# Reshaping a nanobody's interface with glutamate 5-kinase

The surface this nanobody covered on bacterial glutamate 5-kinase combined a helical stretch bearing a tryptophan, short strands with exposed valines, and loops rich in charged residues.

Target sequence: MPRRLRLKNRKRWIFGAPPAGEITVDEGATAAILERGSSLLPKGIKSVTGNFSRGEVIRICNLEGRDIAHGVSRYNSDALRRIAGHHSQEIDAILGYEYGPVAVHRDDMITR

Starting nanobody: QVQLQESGGGLVQAGGSLRLSCAKSGRTSGVLAVGWFRQAPGKEREFVAAIWRESGSTNYADSVKGRFTILRDKGMNTAYLQMNSLEPEDTAVYYCAAFVLLGPYDGTEFFWGQGTQVTVSS

Here is the predicted structure of the unmutated complex.
Amino acid sequence: MPRRLRLKNRKRWIFGAPPAGEITVDEGATAAILERGSSLLPKGIKSVTGNFSRGEVIRICNLEGRDIAHGVSRYNSDALRRIAGHHSQEIDAILGYEYGPVAVHRDDMITR
Amino acid sequence: QVQLQESGGGLVQAGGSLRLSCAKSGRTSGVLAVGWFRQAPGKEREFVAAIWRESGSTNYADSVKGRFTILRDKGMNTAYLQMNSLEPEDTAVYYCAAFVLLGPYDGTEFFWGQGTQVTVSS
């Protein structure tokens, strides 16, 4: 499968799915996502709305409530609420497990 | 790794219906969604429909909305594409696809079936 076609399909899939929930991120995370194309880390999360499982598409909003990106969550909603605002190194201590250091990986995210 | 097998393709008159099936086997942990893509001669493979594993949410390409329905069985090992009101422009090879999260430090990946031909005659 050509890499270009896979990237197109991934982006379409992410925006074509109804978001299962929403996360609000701080100004630092907003800039990292929009300007640098970075993954979303738990440290940048201010709040989580809705109930969703790992692997579902979620809406990412800035502090003003603007939709800035959609992406695939690496943690369920309850886990995200617990690790929001914490450094990735703290995830295992908080949850009792760790599923990688990012909340949403940059490769599974589409910005607006 | 997940393995996908399509069936149900064939020749049908315009206005007719077909149901495609996609059976999943092998390693199915990490599957986030299953869907269908199609490729007509001389064109790029295009998205048709998808269903998300946990939420059951669906999305469709604009060209098939209202005519095609993606379904899955209770065991979640088989996905279906019900295609109604078929048009000659729907003629293509239809590919089942699985969108898989490979692990905590890995990315996501598409896995594809071999494809099944659908031909819609006037």
């Amino acid at each position: 499968m050509p890499r270009r076609l896979r990237l197109k399909n991934r982006k379409r899939w992410i925006f074509g799915a109804p978001p299962a929930g929403e996360i609000t991120v701080d100004e630092g995370a907003t800039a990292a996502i929009l300007e640098r194309g970075s993954s979303l880390l738990p440290k940048g999360i201010k709040s989580v709305t809705g109930n969703f499982s790992r692997g579902e598409v979620i809406r990412i909003c800035n502090l003003e409530g603007r939709d800035i990106a959609h992406g695939v969550s690496r943690y369920n909603s309850d886990a995200l609420r617990r690790i929001a605002g914490h450094h990735s190194q703290e995830i295992d201590a908080i949850l009792g497990y760790e599923y990688g250091p990012v909340a949403v990986h940059r490769d599974d995210m589409i910005t607006r | 790794q997940v393995q996908l097998q399509e069936s149900g393709g064939g020749l049908v008159q315009a206005g007719g219906s077909l149901r495609l099936s996609c059976a999943k086997s092998g390693r199915t942990s990490g599957v986030l969604a299953v869907g269908w893509f199609r490729q007509a001669p001389g064109k790029e493979r295009e998205f048709v429909a998808a269903i998300w594993r946990e939420s059951g949410s669906t999305n469709y390409a604009d060209s098939v909305k209202g005519r095609f329905t993606i379904l899955r069985d209770k065991g979640m090992n088989t996905a279906y594409l019900q295609m109604n009101s078929l048009e000659p422009e729907d003629t293509a090879v239809y590919y089942c696809a699985a969108f898989v999260l490979l692990g905590p430090y890995d990315g996501t990946e598409f896995f594809w079936g071999q494809g099944t031909q659908v031909t819609v005659s006037s």

All structures and effects of swaps came from computational prediction, not measurement. Numbering runs sequentially along each chain, without an antibody scheme.

Initially, binder A33, A50, W52, F99 and F110 gathered around target W13, while the CDR3 backbone hydrogen-bonded to target R74. Each step was made on the best design so far, called the working design.

## Step 1: L32Y, N59L and Y105F

Against the starting design, predicted binding with L32Y, N59L and Y105F was stronger. In CDR1, Y32 kept target G55 and reached V72. In CDR2, L59 gave up a hydrogen bond to target G16 but added packing against W13. In CDR3, F105 lost the bond to target E98 and gained a backbone bond to H105. Extra nonpolar contact plausibly helped, though the pose also shifted. All three were kept.

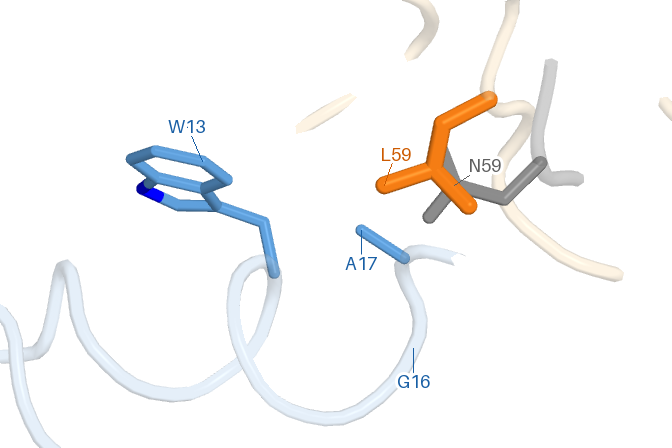
N59L beside target W13, G16 and A17, with the old side chain gray, the new one orange and target residues blue. Each close-up shows one of several predicted models, with close polar atoms joined by dashes; the text follows the consensus of the predictions, so the two can differ.

## Step 2: W52T and L101V

Swapped into the working design, W52T and L101V severely impaired predicted binding, and the nanobody could not be placed reliably. CDR2's W52 had contacted target W13, G55 and E56, while CDR3's L101 lay against target R54 and R74. Shrinking both probably removed too much packing.

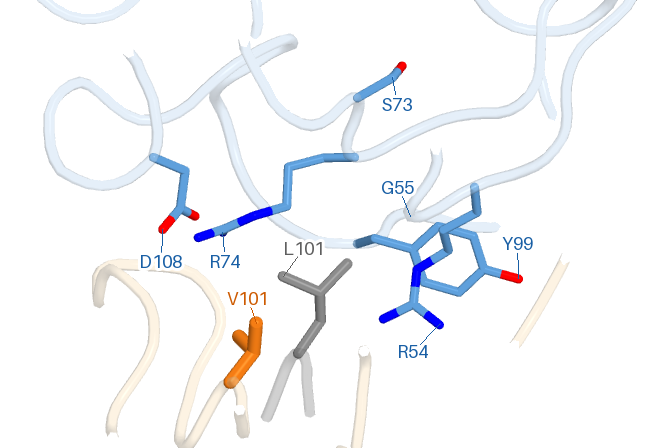
L101V near target R54, R74 and Y99.

## Step 3: Y32V and F105L

Y32V with F105L gave a binder predicted to be looser. V32 touched target R54 and G55 but no longer V72, whereas L105 preserved the phenylalanine's contacts. That suggests the tyrosine's reach mattered, although the pose moved too.

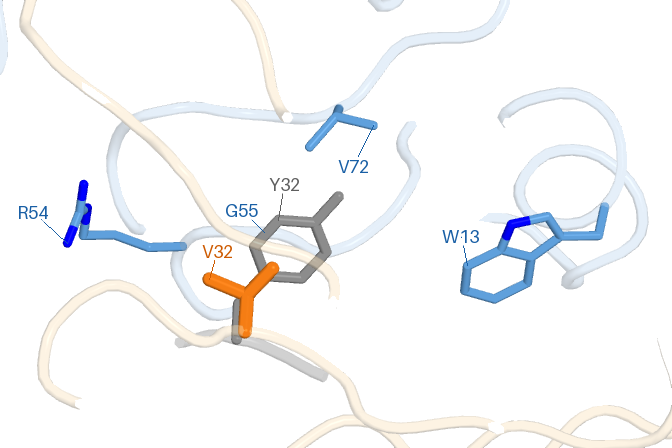
Y32V near target R54, G55 and V72.

## Step 4: G107W and F110Q

The G107W, F110Q variant was predicted to bind far less tightly. In CDR3, W107 leaned on target D107, but Q110 only grazed target R10, where phenylalanine had covered L7, R10 and W13. A polar amide was probably a poor substitute for that ring.

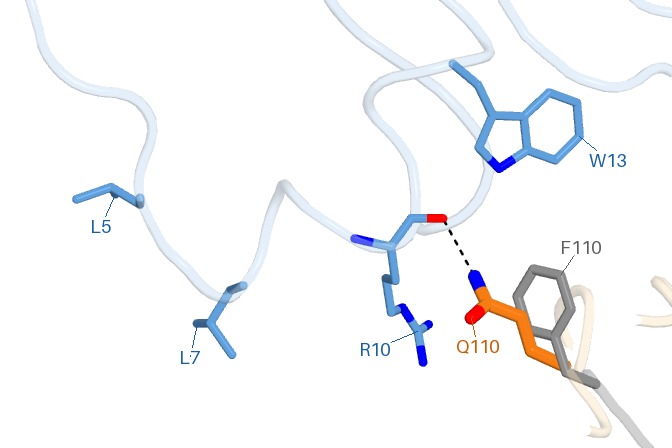
F110Q near target L7, R10 and W13.

## Step 5: E54Q and L101R

The thing to know about E54Q with L101R is that it greatly weakened the modelled interaction. No dependable pose remained. CDR2's E54 had rested on target S53, and an arginine at binder position 101 would have faced target R54 and R74, so repulsion may have contributed.

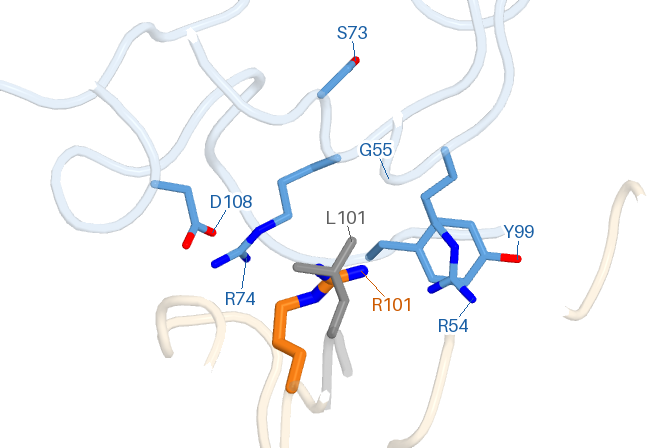
L101R near target R54, S73 and R74.

## Step 6: S55A, G103E and D106E

Compared with the working design, S55A, G103E and D106E were predicted to be about equivalent. In CDR2, A55 skimmed target E56 as serine had. Both CDR3 glutamates retained hydrogen bonds to target R74 through their backbones, which may explain the tolerance. The step 1 design stayed.

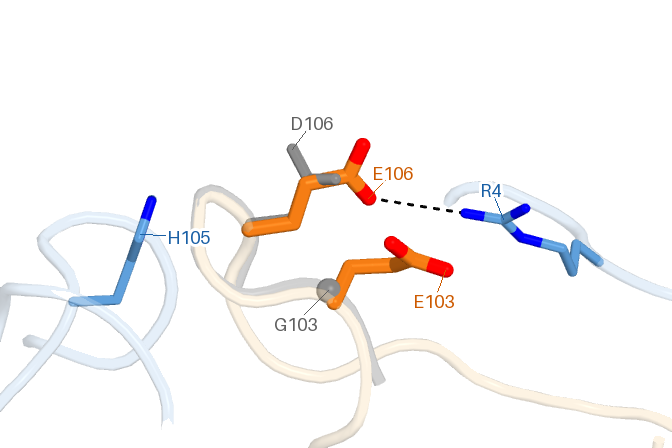
D106E and G103E with target R4 and H105.

## Step 7: Y32V, E54S and F105Y

Introducing Y32V, E54S and F105Y impaired predicted binding. Binder S54 gained a hydrogen bond to target S53, but V32 again fell short of target V72, and Y105 lacked the backbone bond to target H105. The new polar contact apparently did not cover the losses.

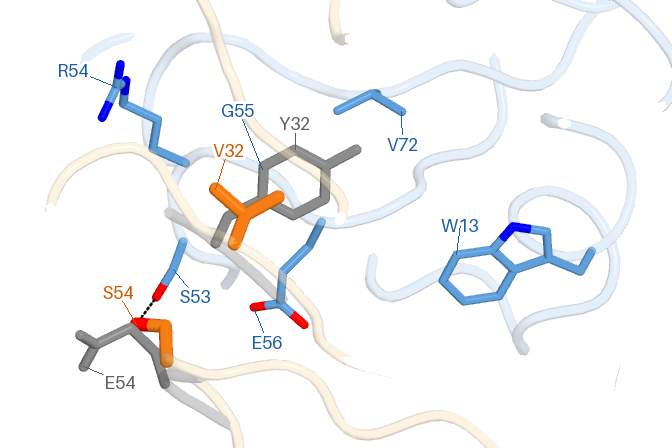
Y32V and E54S near target S53, G55 and V72.

## Step 8: S57T and P104D

With S57T and P104D, the binder was expected to be tighter. CDR2's T57 just brushed target P18. CDR3's D104 settled against target G100, which proline had hardly touched, yet sat near the like-charged E98. Removing proline may have freed the loop, but the contacts offer no clear explanation. Both swaps were carried forward.

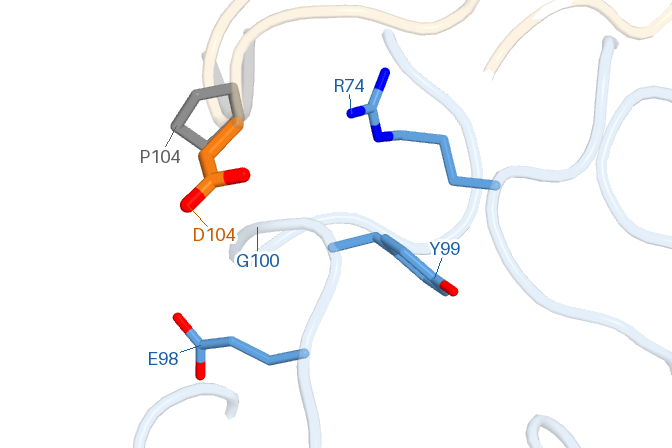
P104D near target E98, Y99 and G100.

## Step 9: F99V, L101K and F110L

The variant carrying F99V, L101K and F110L was predicted to bind much less tightly, with no trustworthy pose. These CDR3 swaps removed two rings near target W13 and put a positive charge where leucine had met target R54 and R74. Any of them could have been responsible.

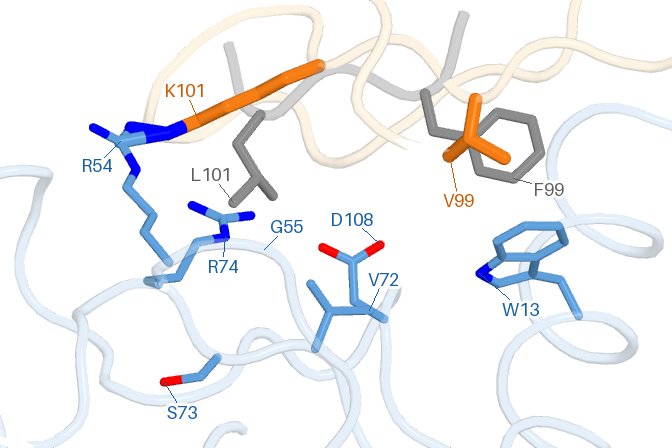
L101K and F99V near target W13, R54 and R74.

## Step 10: E54R, L101F and G107I

Together, E54R, L101F and G107I sharply weakened the predicted interaction and left no reliable complex. They reversed a charge beside target S53, enlarged the leucine against target R54 and R74, and added bulk near target H105 and D107. Crowding is one possible cause.

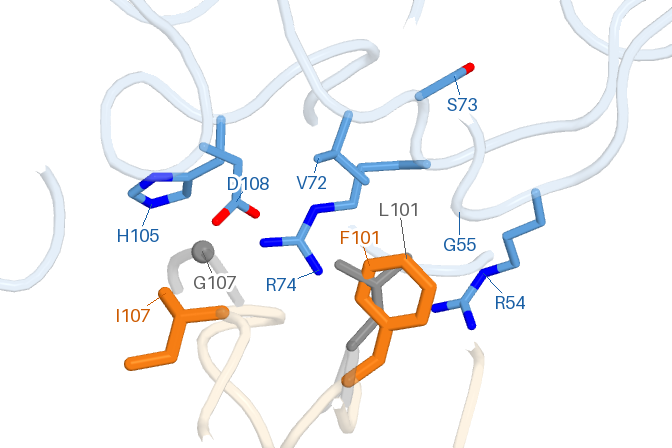
L101F and G107I near target R54, R74 and H105.

## Step 11: D104P and G107E

Relative to the working design, computed binding with D104P and G107E was far weaker. The restored proline touched target Y99 instead of G100. Binder E107 pressed against target H105 and D107, bringing two acids together, and binder F105 lost its backbone bond to H105. Both bulk and charge may have hurt.

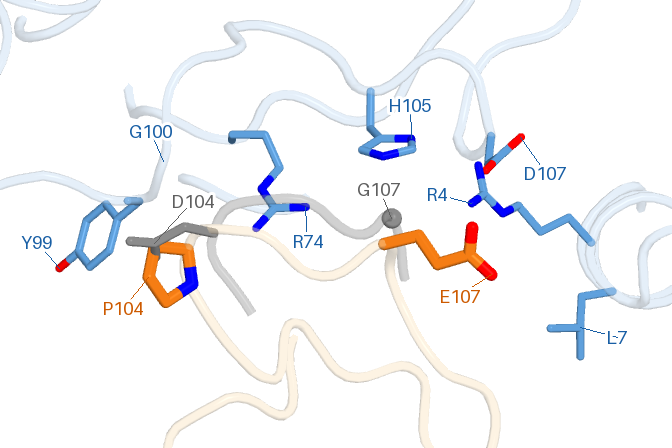
G107E and D104P near target Y99, H105 and D107.

## Step 12: Y32L, W52Y and F99H

Placed in the working design, Y32L, W52Y and F99H badly impaired predicted binding. In a shifted pose, L32 lost target V72, and Y52 lost target I14, A17 and the hydrogen bond to the G55 backbone. Binder H99 did contact target W13 and V72, apparently without making up the difference.

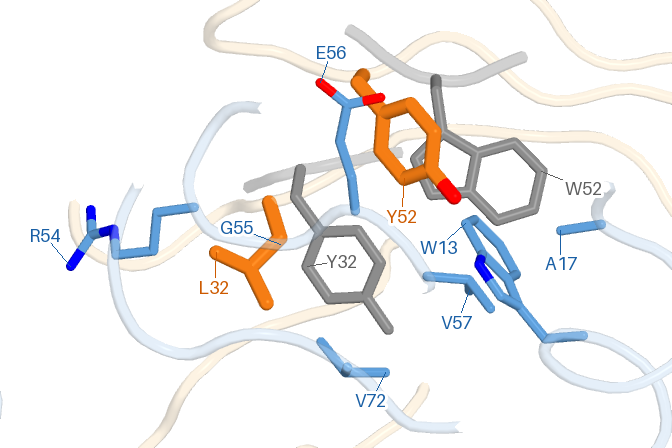
W52Y and Y32L near target A17, G55 and V72.

## Step 13: G103W and F110Y

The prediction for G103W with F110Y was a looser binder. W103 exchanged a backbone bond to target R74 for packing against E98 and Y99. Y110 made only glancing contact where phenylalanine had rested on target K11 and W13, perhaps because the added hydroxyl fitted poorly.

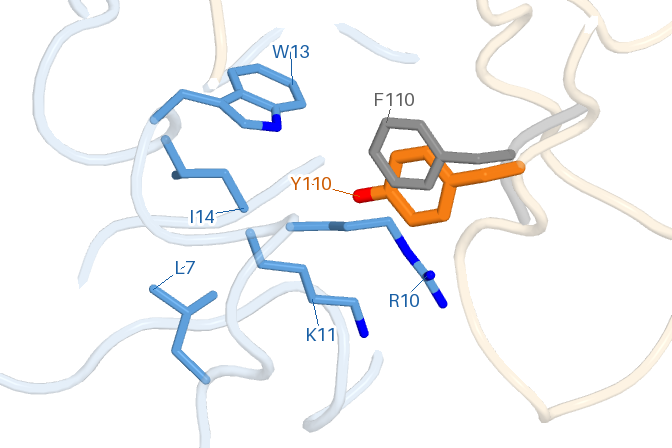
F110Y near target R10, K11 and W13.

## Step 14: F99L and D104R

The F99L, D104R variant was predicted to bind more tightly. Binder R104 formed a salt bridge with target E98 while keeping G100, turning a likely repulsion into attraction. Binder L99 nestled against target W13 and I14, which phenylalanine had only skimmed. Either could explain the gain, and both were kept.

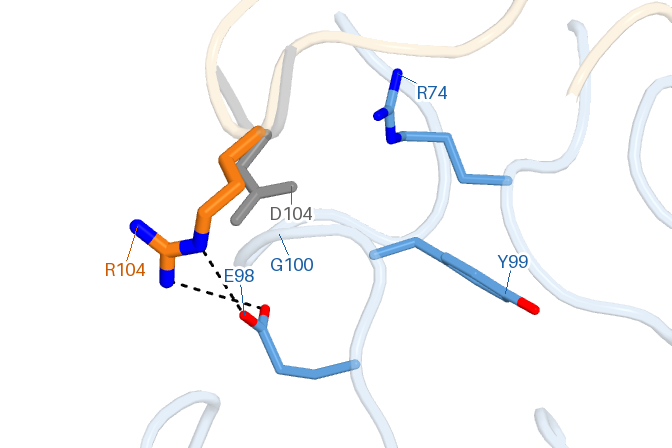
D104R near target E98 and G100.

## Step 15: S55R, T57F and T108D

The main point about S55R, T57F and T108D is that they greatly weakened predicted binding. R55 made a salt bridge with target E56, and F57 covered target A17 and P18. However, the new CDR3 aspartate faced the target's own D108, replacing threonine's side-chain hydrogen bond with probable repulsion. The pose moved, and binder W52 lost its bond to target G55.

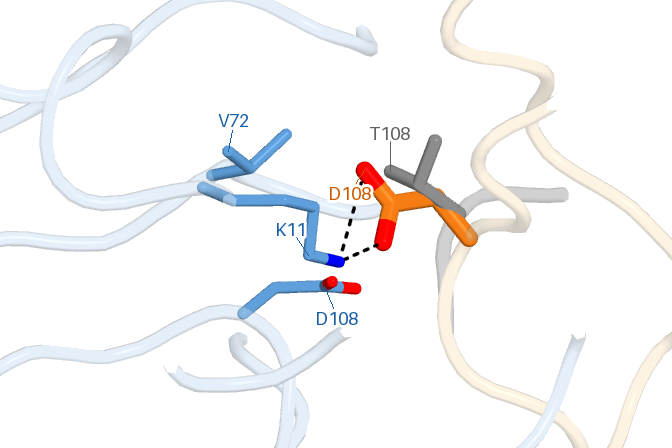
T108D near target K11, V72 and D108.

## Step 16: L101Y and D106E

Against the working design, predicted binding with L101Y and D106E was far weaker. As the pose shifted, Y101 lay against target R74 and Y99, losing both packing and a backbone bond to R54. E106 kept its bond to target R74 and had been tolerated in step 6, making the tyrosine the likelier cause.

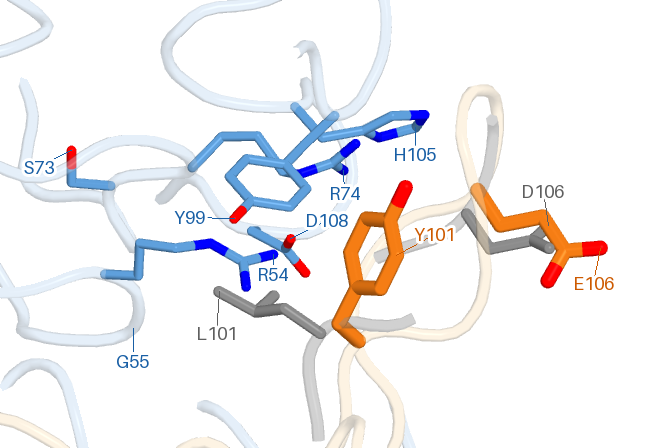
L101Y and D106E near target R54, R74 and Y99.

## The resulting design

The best design came from step 14 and carried L32Y, S57T, N59L, F99L, P104R and Y105F. Its interface was confidently modelled, and its predicted binding was far better than at the start.

Final sequence: QVQLQESGGGLVQAGGSLRLSCAKSGRTSGVYAVGWFRQAPGKEREFVAAIWRESGTTLYADSVKGRFTILRDKGMNTAYLQMNSLEPEDTAVYYCAALVLLGRFDGTEFFWGQGTQVTVSS

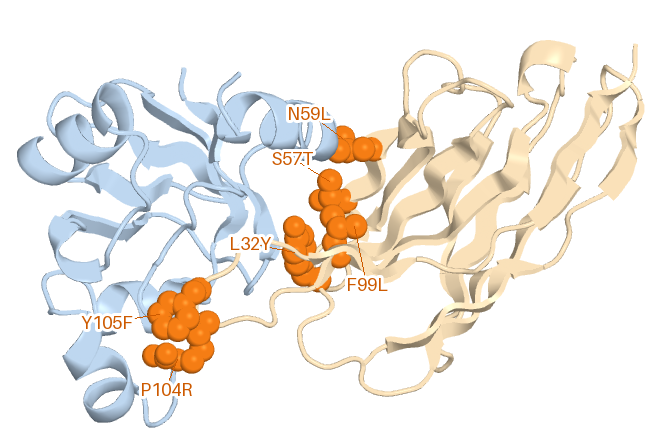
The whole final complex, with the target pale blue, the binder pale orange and side chains that differ from the start as orange spheres.

## What this target wants from a binder

Because swaps always came in groups, preferences at single positions are inferences. The predictions favor a nonpolar cluster around target W13, built from binder F37, F47, A50, W52, L59, L99 and F110. They also favor tyrosine at binder position 32 to reach target V72, and leucine at 101 against target R54 and R74. Every design replacing that leucine fared far worse, whether the substitute was smaller, charged or aromatic.

Further along CDR3, the predictions favor arginine at 104 opposite target E98, phenylalanine at 105 on target P101, glycine at 107, and threonine at 108 to hydrogen-bond with target D108. Binder positions 103 and 106 held target R74 through their backbones and tolerated glutamate.

They argue against replacing binder W52 or F110, adding bulk at 107, or placing acids against target D107 and D108. New contacts often failed to improve predicted binding when established ones were lost alongside them.